# Tuning a minibinder against a Clostridium MarR regulator

The target is a MarR family winged helix-turn-helix transcriptional regulator from Clostridium.

Target sequence: MRSSKEFNEHILLGRLESKIYYEWCQKKGISYSLLQILDLLYEYPDGVEAKFISETMFIYKQTLTGLLKQLHNNGYIKTEKDIIDKRRKLISLTDKGTIYVESILNDLYKKEDLVFNCLNDEEKITFNKLYKKIVTNLQKELGEESE

Starting minibinder: QFSLEEIKILKFLARKHRHLYQLARYLIISARKSKKKTERAVDFIIFELLMFKASKEELRDMIFAVKELIKTSKYKEVLKELEKELEEMLKEKE

Here is the predicted structure of the unmutated complex.
């Protein structure tokens, strides 16, 4: 049993947040993993490697391969050789893929902006500062001994 | 189209640090587009290096790359913020 009531509440809020995003994805007919991939590809319009996606999103490799195949078959992504290192292949959104991704992400981003604006500017800064402090210490305590 | 200096930096990172190569490429491309895109790239890179648990060597090499990019960047102050955050990450590992 966790000794801190406040930390236990923090964990329960994290579970609620995850469930809210999961349910939103279900309404859109996508998985949370697919949402994460689309968000990353949209941020990197000039392309990324598949390995970068798997490492960044912490998505099981078999799941990532299946989702990328689905996106490719639907004409949403393309693969091109990297001009700097021709041994590498960069994955990016097609024009069709960009339209699809924007139909999902523009709605999400608008709603997320509304949510975050429940905090004033000082609260936004403080919230992120405190959350970074927790995440950094989680990485230290949970990651340090396993490395 | 990358400058000669940018190509040298990108090839250096591609040879040693595949993940950093992608981040540096994103930074350079963003810096050619706008200040806002550069700021977003900086925030993303900071987050990614934290999540990736970048090693001391990776942080040192990324700091080197950022310092070189600052010399020719239109958005020096934004890149200096990235350098500062990377130096703080390195300091916490020592």

Every structure and binding outcome here is a computer prediction, not a measurement.

## 1. K53R

Binder K53 sits in a loop and rests against the target's Q139. Swapping it for arginine leaves predicted binding about the same, so the starting design remains the current lead. Arginine keeps the positive charge and the Q139 contact, and adds a hydrogen bond to the backbone of target G143, to no evident benefit.

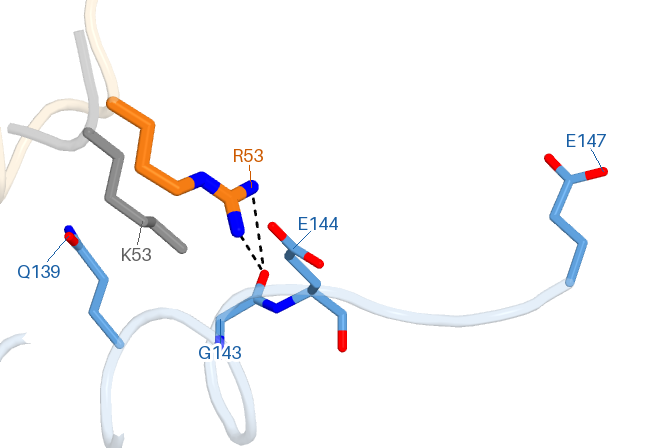
K53R near target Q139, G143 and E144, with the old side chain in gray, the new one in orange and target residues in blue. Dashes in these pictures mark polar contacts in a single prediction; the discussion ignores those that don't recur across predictions.

## 2. I29L

In the binder's second helix, I29 leans on the target's loop residue D46. Leucine here is predicted to boost binding, and this design becomes the current lead. L29 touches the same aspartate, while binder R40 settles against target E43. Leucine generally suits a helix better than β-branched isoleucine does, which may help.

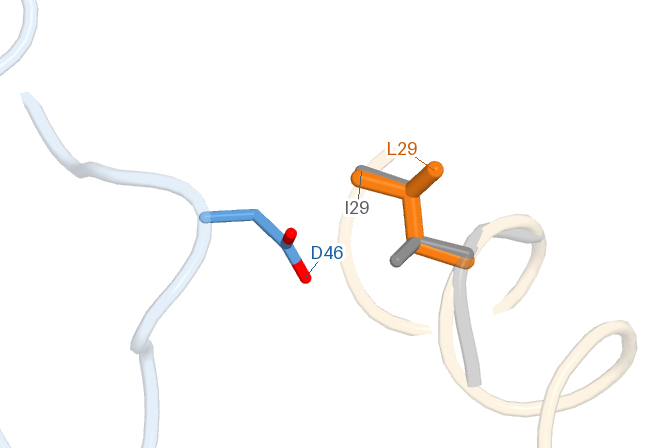
I29L beside target D46.

## 3. K33Y, L50Q and K53L

Binder K33, in helix 2, forms a salt bridge with target D46. The backbone of L50, in helix 3, hydrogen-bonds to target Q139, which K53 also touches. With all three mutated, predicted affinity is far lower, and the lead stands. No reliable binding pose emerges, so the new contacts cannot be read. Tyrosine cannot make the salt bridge, but any of the mutations could be responsible.

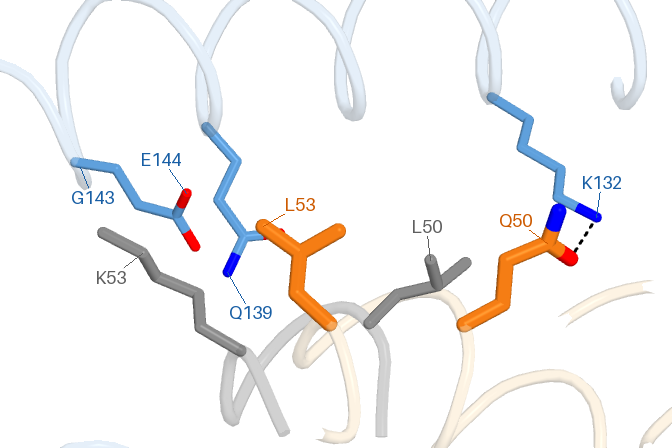
K53L and L50Q with target K132, Q139, G143 and E144.

## 4. K33L

This design changes only the lysine that pairs with target D46. It is a poorer predicted binder and is set aside. L33 finds no lasting partner, and other contacts fade, including the hydrogen bond from binder H19 to target E55. A likely reason is that leucine offers no positive charge to the aspartate.

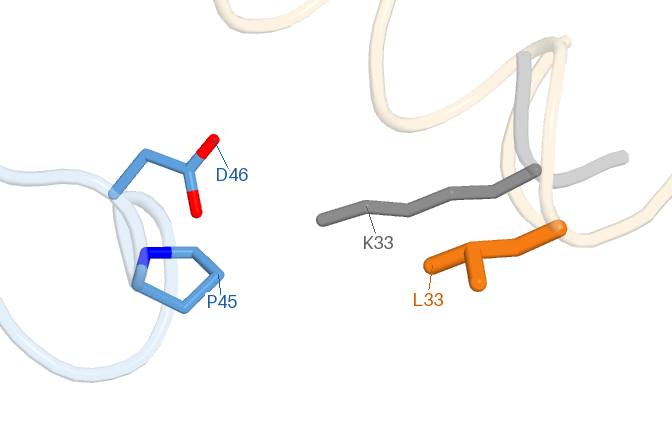
K33L near target P45 and D46.

## 5. K53R

The loop lysine against target Q139 again becomes arginine, now alongside L29. Predicted affinity is higher, and K53R joins the current lead. R53 still lies against Q139, and binder F2 picks up target I83. These contacts do little to explain the gain, and since the same mutation was neutral in design 1, its benefit may depend on context.

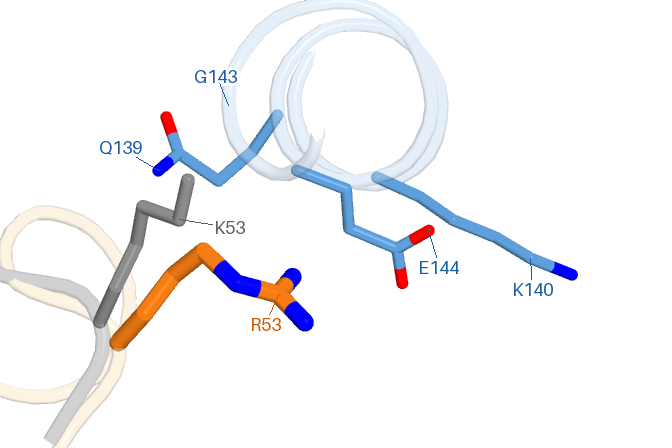
K53R with target Q139, K140, G143 and E144.

## 6. L29K, S34D and R53K

Binder L29 touches target D46, the loop residue S34 has no regular partner, and R53 meets target Q139. Together, these mutations are predicted to diminish binding, and none is kept. K29 stays against D46 without forming a salt bridge, D34 remains unpaired, and K53 adds a hydrogen bond to the backbone of target E144. Giving up both earlier gains may be the cost, though D34 cannot be excluded.

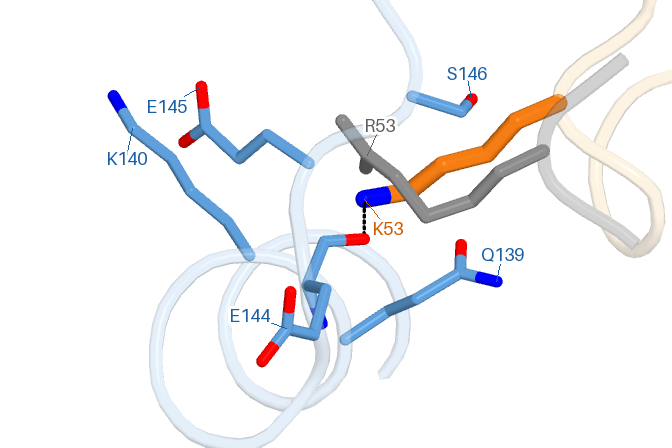
R53K with target Q139, K140 and E144.

## 7. A14S, Y26H and F44E

A14, in the binder's first helix, grazes target I84. Y26, in helix 2, hydrogen-bonds to target E43 and lies against it and target Y44, a tyrosine that binder F44 in helix 3 also brushes. The triple mutant is a better predicted binder and takes over as the current lead.

S14 now sits lightly against target D85 and R88, H26 keeps the Y44 contact, and binder Q22 gains a hydrogen bond to target E49. Binder E44 lands beside target E43, a normally unfavorable meeting of like charges. Smaller or more polar side chains may suit this polar surface, but no single mutation can be credited.

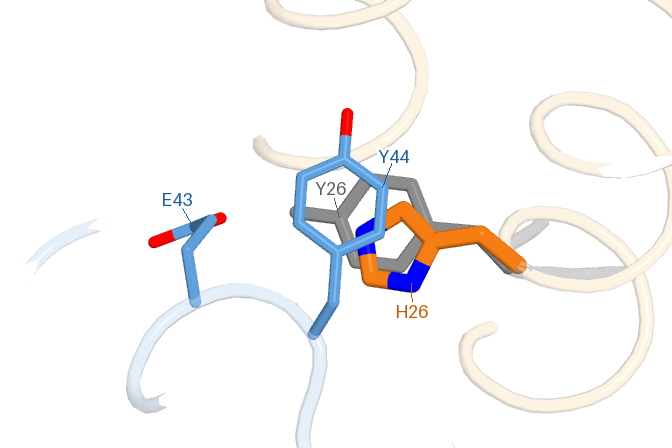
Y26H beside target E43 and Y44.

## 8. M51I

M51, in binder helix 3, nestles against target F58. Isoleucine makes no real difference to predicted affinity, so methionine stays. I51 meets the same phenylalanine, suggesting that either hydrophobic side chain can serve.

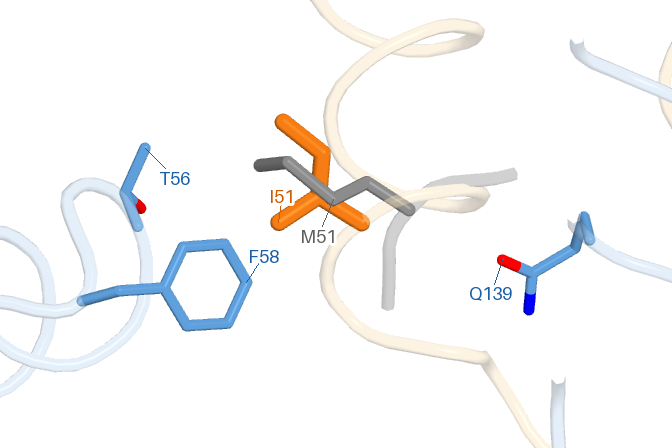
M51I with target T56, F58 and Q139.

## 9. K37R

Binder K37, also in helix 3, has no consistent contact with the target. Predicted binding holds level with arginine, and the lead is unchanged. R37 only skims target P45, so this position probably lies at the fringe of the interface.

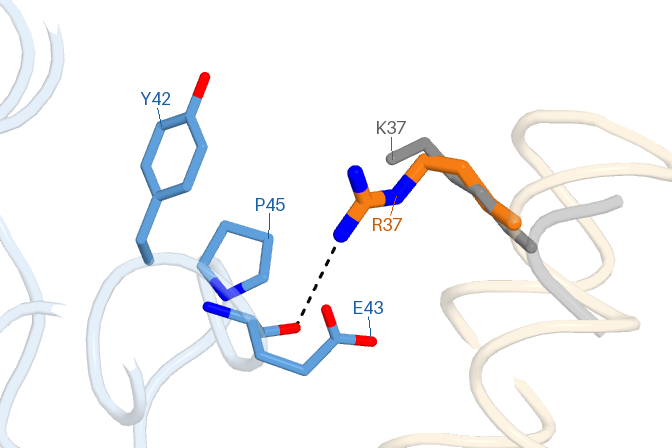
K37R near target Y42, E43 and P45.

## 10. Q22D

From binder helix 2, Q22 hydrogen-bonds to both the side chain and backbone of target E49, and touches target F52. Aspartate is predicted to diminish binding and is not adopted. D22 keeps the F52 contact but loses the hydrogen bonds. It is shorter, lacks glutamine's donor group and puts a negative charge near E49, all plausible reasons for the decline.

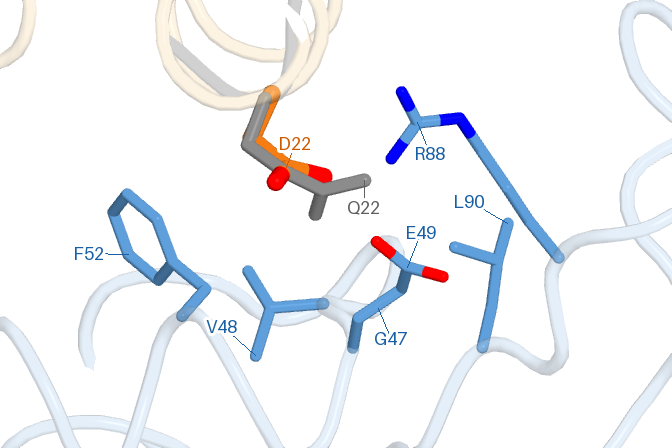
Q22D with target E49, F52 and R88.

## 11. K33R

Here arginine replaces the binder lysine that bridges to target D46. Predicted affinity is essentially unchanged, and the lead keeps K33. R33 preserves the salt bridge and also reaches target P45. Set beside K33L, this suggests that the charge matters more than which residue supplies it.

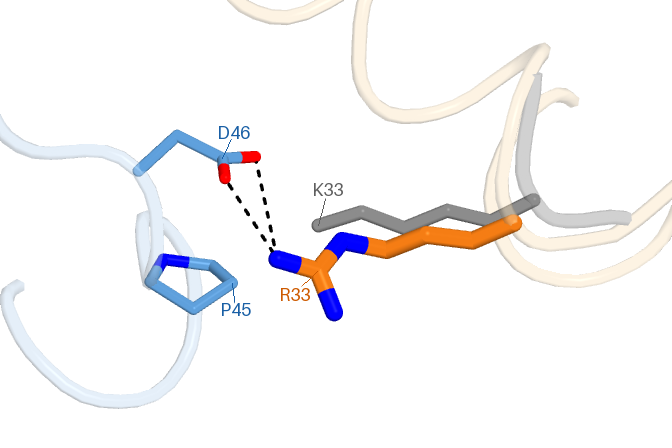
K33R beside target P45 and D46.

## 12. Q22D, L50I and M51I

In the lead, Q22 hydrogen-bonds to target E49, L50's backbone bonds to target Q139, and M51 touches target F58. This combination is a much poorer predicted binder and is dropped.

D22 again sits near E49's negative charge, despite a new salt bridge to target R88. I50 retains the backbone bond, while I51 slips off F58. Alone, Q22D was harmful and M51I neutral, so the steeper fall may come from L50I or from having adjacent β-branched residues in a helix.

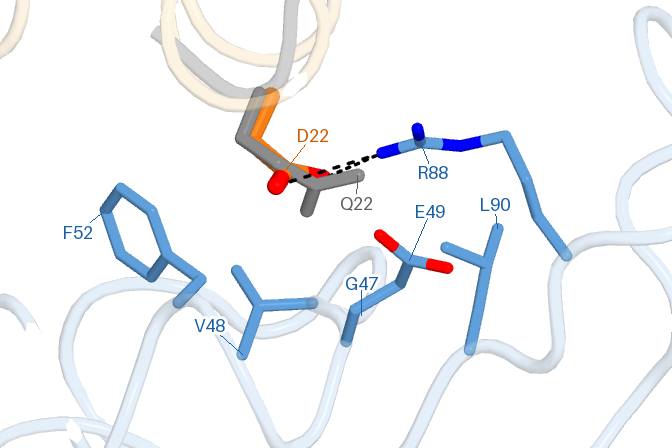
Q22D with target E49, F52 and R88.

## 13. H19N, R25Q and L50T

H19, in binder helix 2, touches target F52 and hydrogen-bonds to target E55. R25, in the same helix, bonds to the backbone of target D46 and G47, and L50's backbone bonds to target Q139. Predicted affinity falls sharply with these mutations, leaving the lead in place.

N19 keeps E55 but loses F52, and T50 keeps its backbone bond. The shorter Q25 lets go of the loop backbone and only brushes target D82 and L90. That lost grip is a plausible cause, but the mutations are not separated.

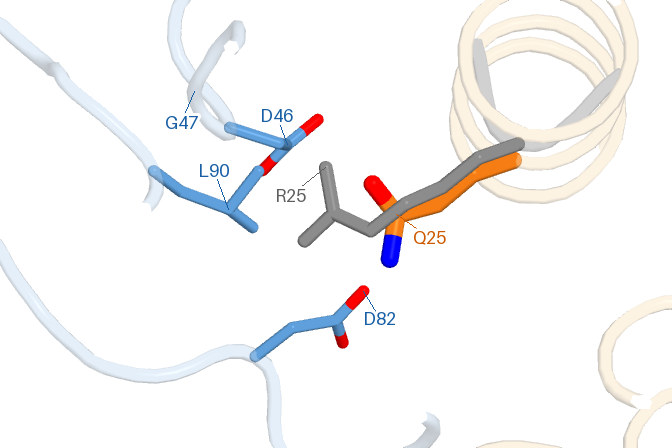
R25Q with target D46, G47, D82 and L90.

## 14. R18A

R18, in binder helix 2, forms a salt bridge with target E49 but also sits near the positive target residues K51 and R88. Trimming it to alanine has little effect on predicted binding, and the lead retains R18. A18 just grazes R88, which now engages binder S14 and Y21. Relief from repulsion may offset the lost salt bridge.

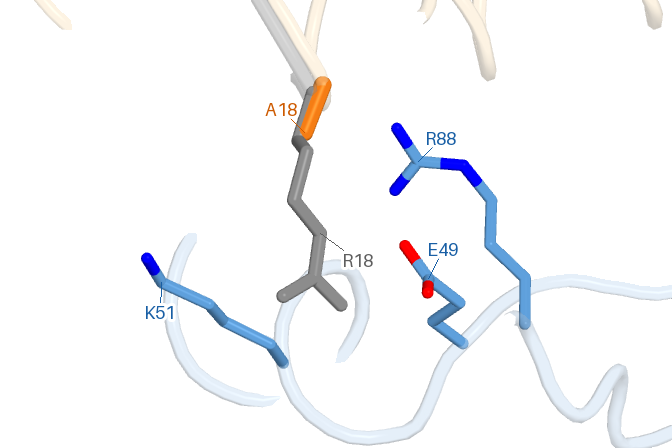
R18A with target E49, K51 and R88.

## 15. L10I, H19L and M51F

L10, in binder helix 1, rests on target I84, H19 meets target F52 and E55, and M51 lies against target F58. The resulting design is a poorer predicted binder, so the lead holds.

I10 and L19 keep their hydrophobic partners, but the hydrogen bond to E55 goes. F51 leaves F58 and bonds to target Q139 through its backbone. Binder Y21 also loses target I84. The contacts do not single out one cause.

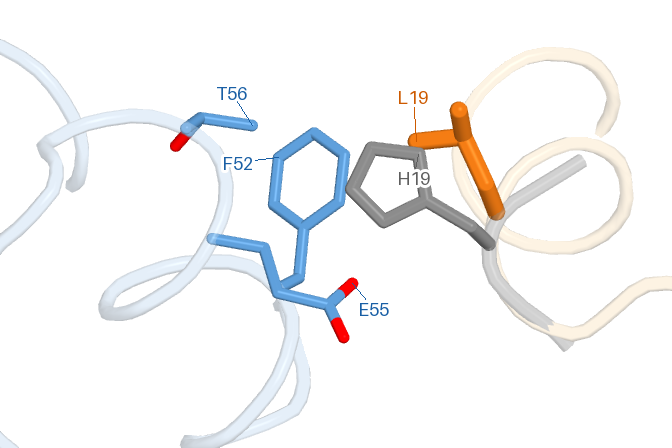
H19L with target F52, E55 and T56.

## 16. H19V

This time binder H19, the partner of target F52 and E55, changes alone. Predicted affinity stays level with valine, and the lead keeps histidine. V19 touches both residues without a hydrogen bond, so that bond appears dispensable, and its loss alone is unlikely to explain design 15.

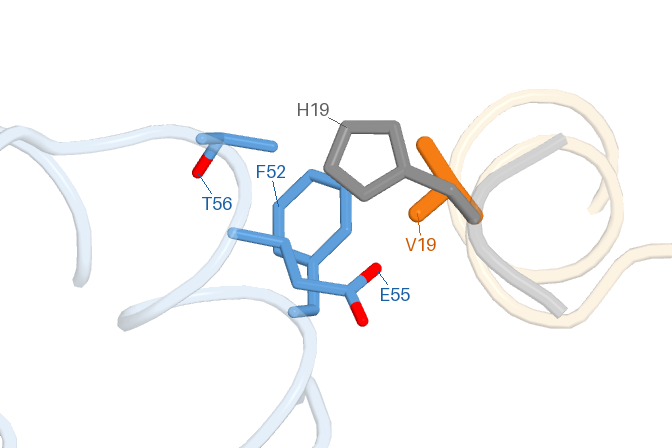
H19V with target F52, E55 and T56.

## 17. K33Q

Glutamine, polar but neutral, replaces the binder lysine paired with target D46. It is predicted to diminish binding greatly and is not carried forward. Q33 makes only glancing contact with D46, and binder Q22 loses its hydrogen bond to the side chain of target E49. Along with the leucine and arginine results, this points to a need for positive charge.

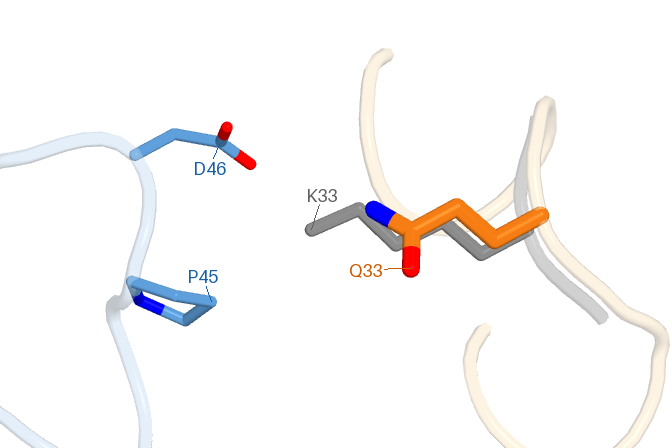
K33Q near target P45 and D46.

## 18. E48N

E48, in binder helix 3, lies against target T56 and hydrogen-bonds to it. With asparagine, predicted affinity is higher, and this design becomes the current lead.

N48 only brushes target Y44 and T56, and binder H19 loses its hold on target F52 and E55. Meanwhile, binder H26 gains a hydrogen bond to target E43, and binder E44 gains one to target Y44. Shedding a negative charge near an acidic surface may let these neighbors settle more favorably.

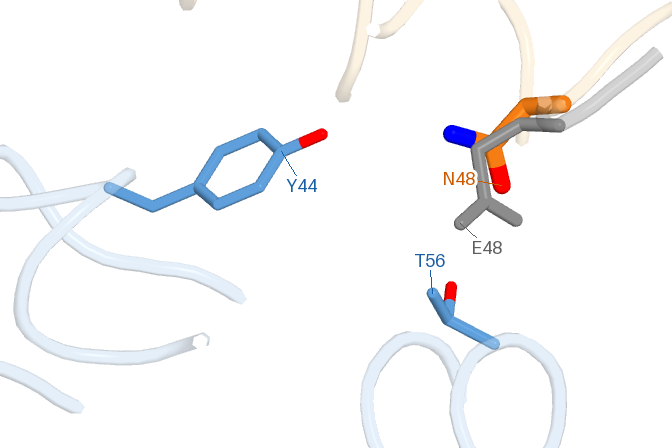
E48N with target Y44 and T56.

## What this target wants from a binder

Design 18 is the best overall, carrying A14S, Y26H, I29L, F44E, E48N and K53R. Its predicted affinity is far higher than the starting design's, and its interface is modelled with confidence.

Final minibinder: QFSLEEIKILKFLSRKHRHLYQLARHLILSARKSKKKTERAVDEIIFNLLMFRASKEELRDMIFAVKELIKTSKYKEVLKELEKELEEMLKEKE

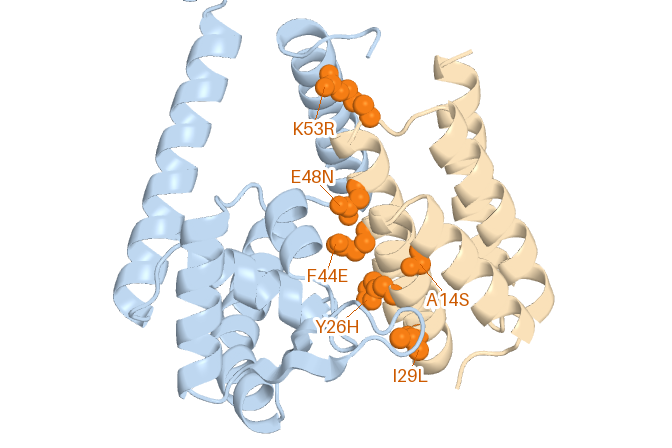
The final complex, with the target in pale blue, the binder in pale orange and side chains that differ from the start as orange spheres.

The predictions most clearly favor lysine or arginine at binder position 33, paired with target D46. Around that acidic stretch, they also favor leucine at 29 and glutamine over aspartate at 22. Binder R25 grips the target's loop backbone, while H26, R40 and E44 gather around target E43 and Y44. Neutral asparagine is preferred to glutamate at binder position 48.

On one flank, binder F2, L10 and Y21 cover target I84 with hydrophobic side chains, and S14 hydrogen-bonds to target D85 and R88. On the other, binder L50, M51 and R53 meet target Q139, with a tentative preference for arginine at 53. Many of these positions were never varied alone, so their roles rest mainly on modelled contacts.

Binder positions 18, 19, 37 and 51 each tolerated a single substitution. The predictions argue against a neutral residue at 33 or aspartate at 22. They also suggest caution with R25 and L50: every design that changed either was a much poorer predicted binder, although always with other mutations present.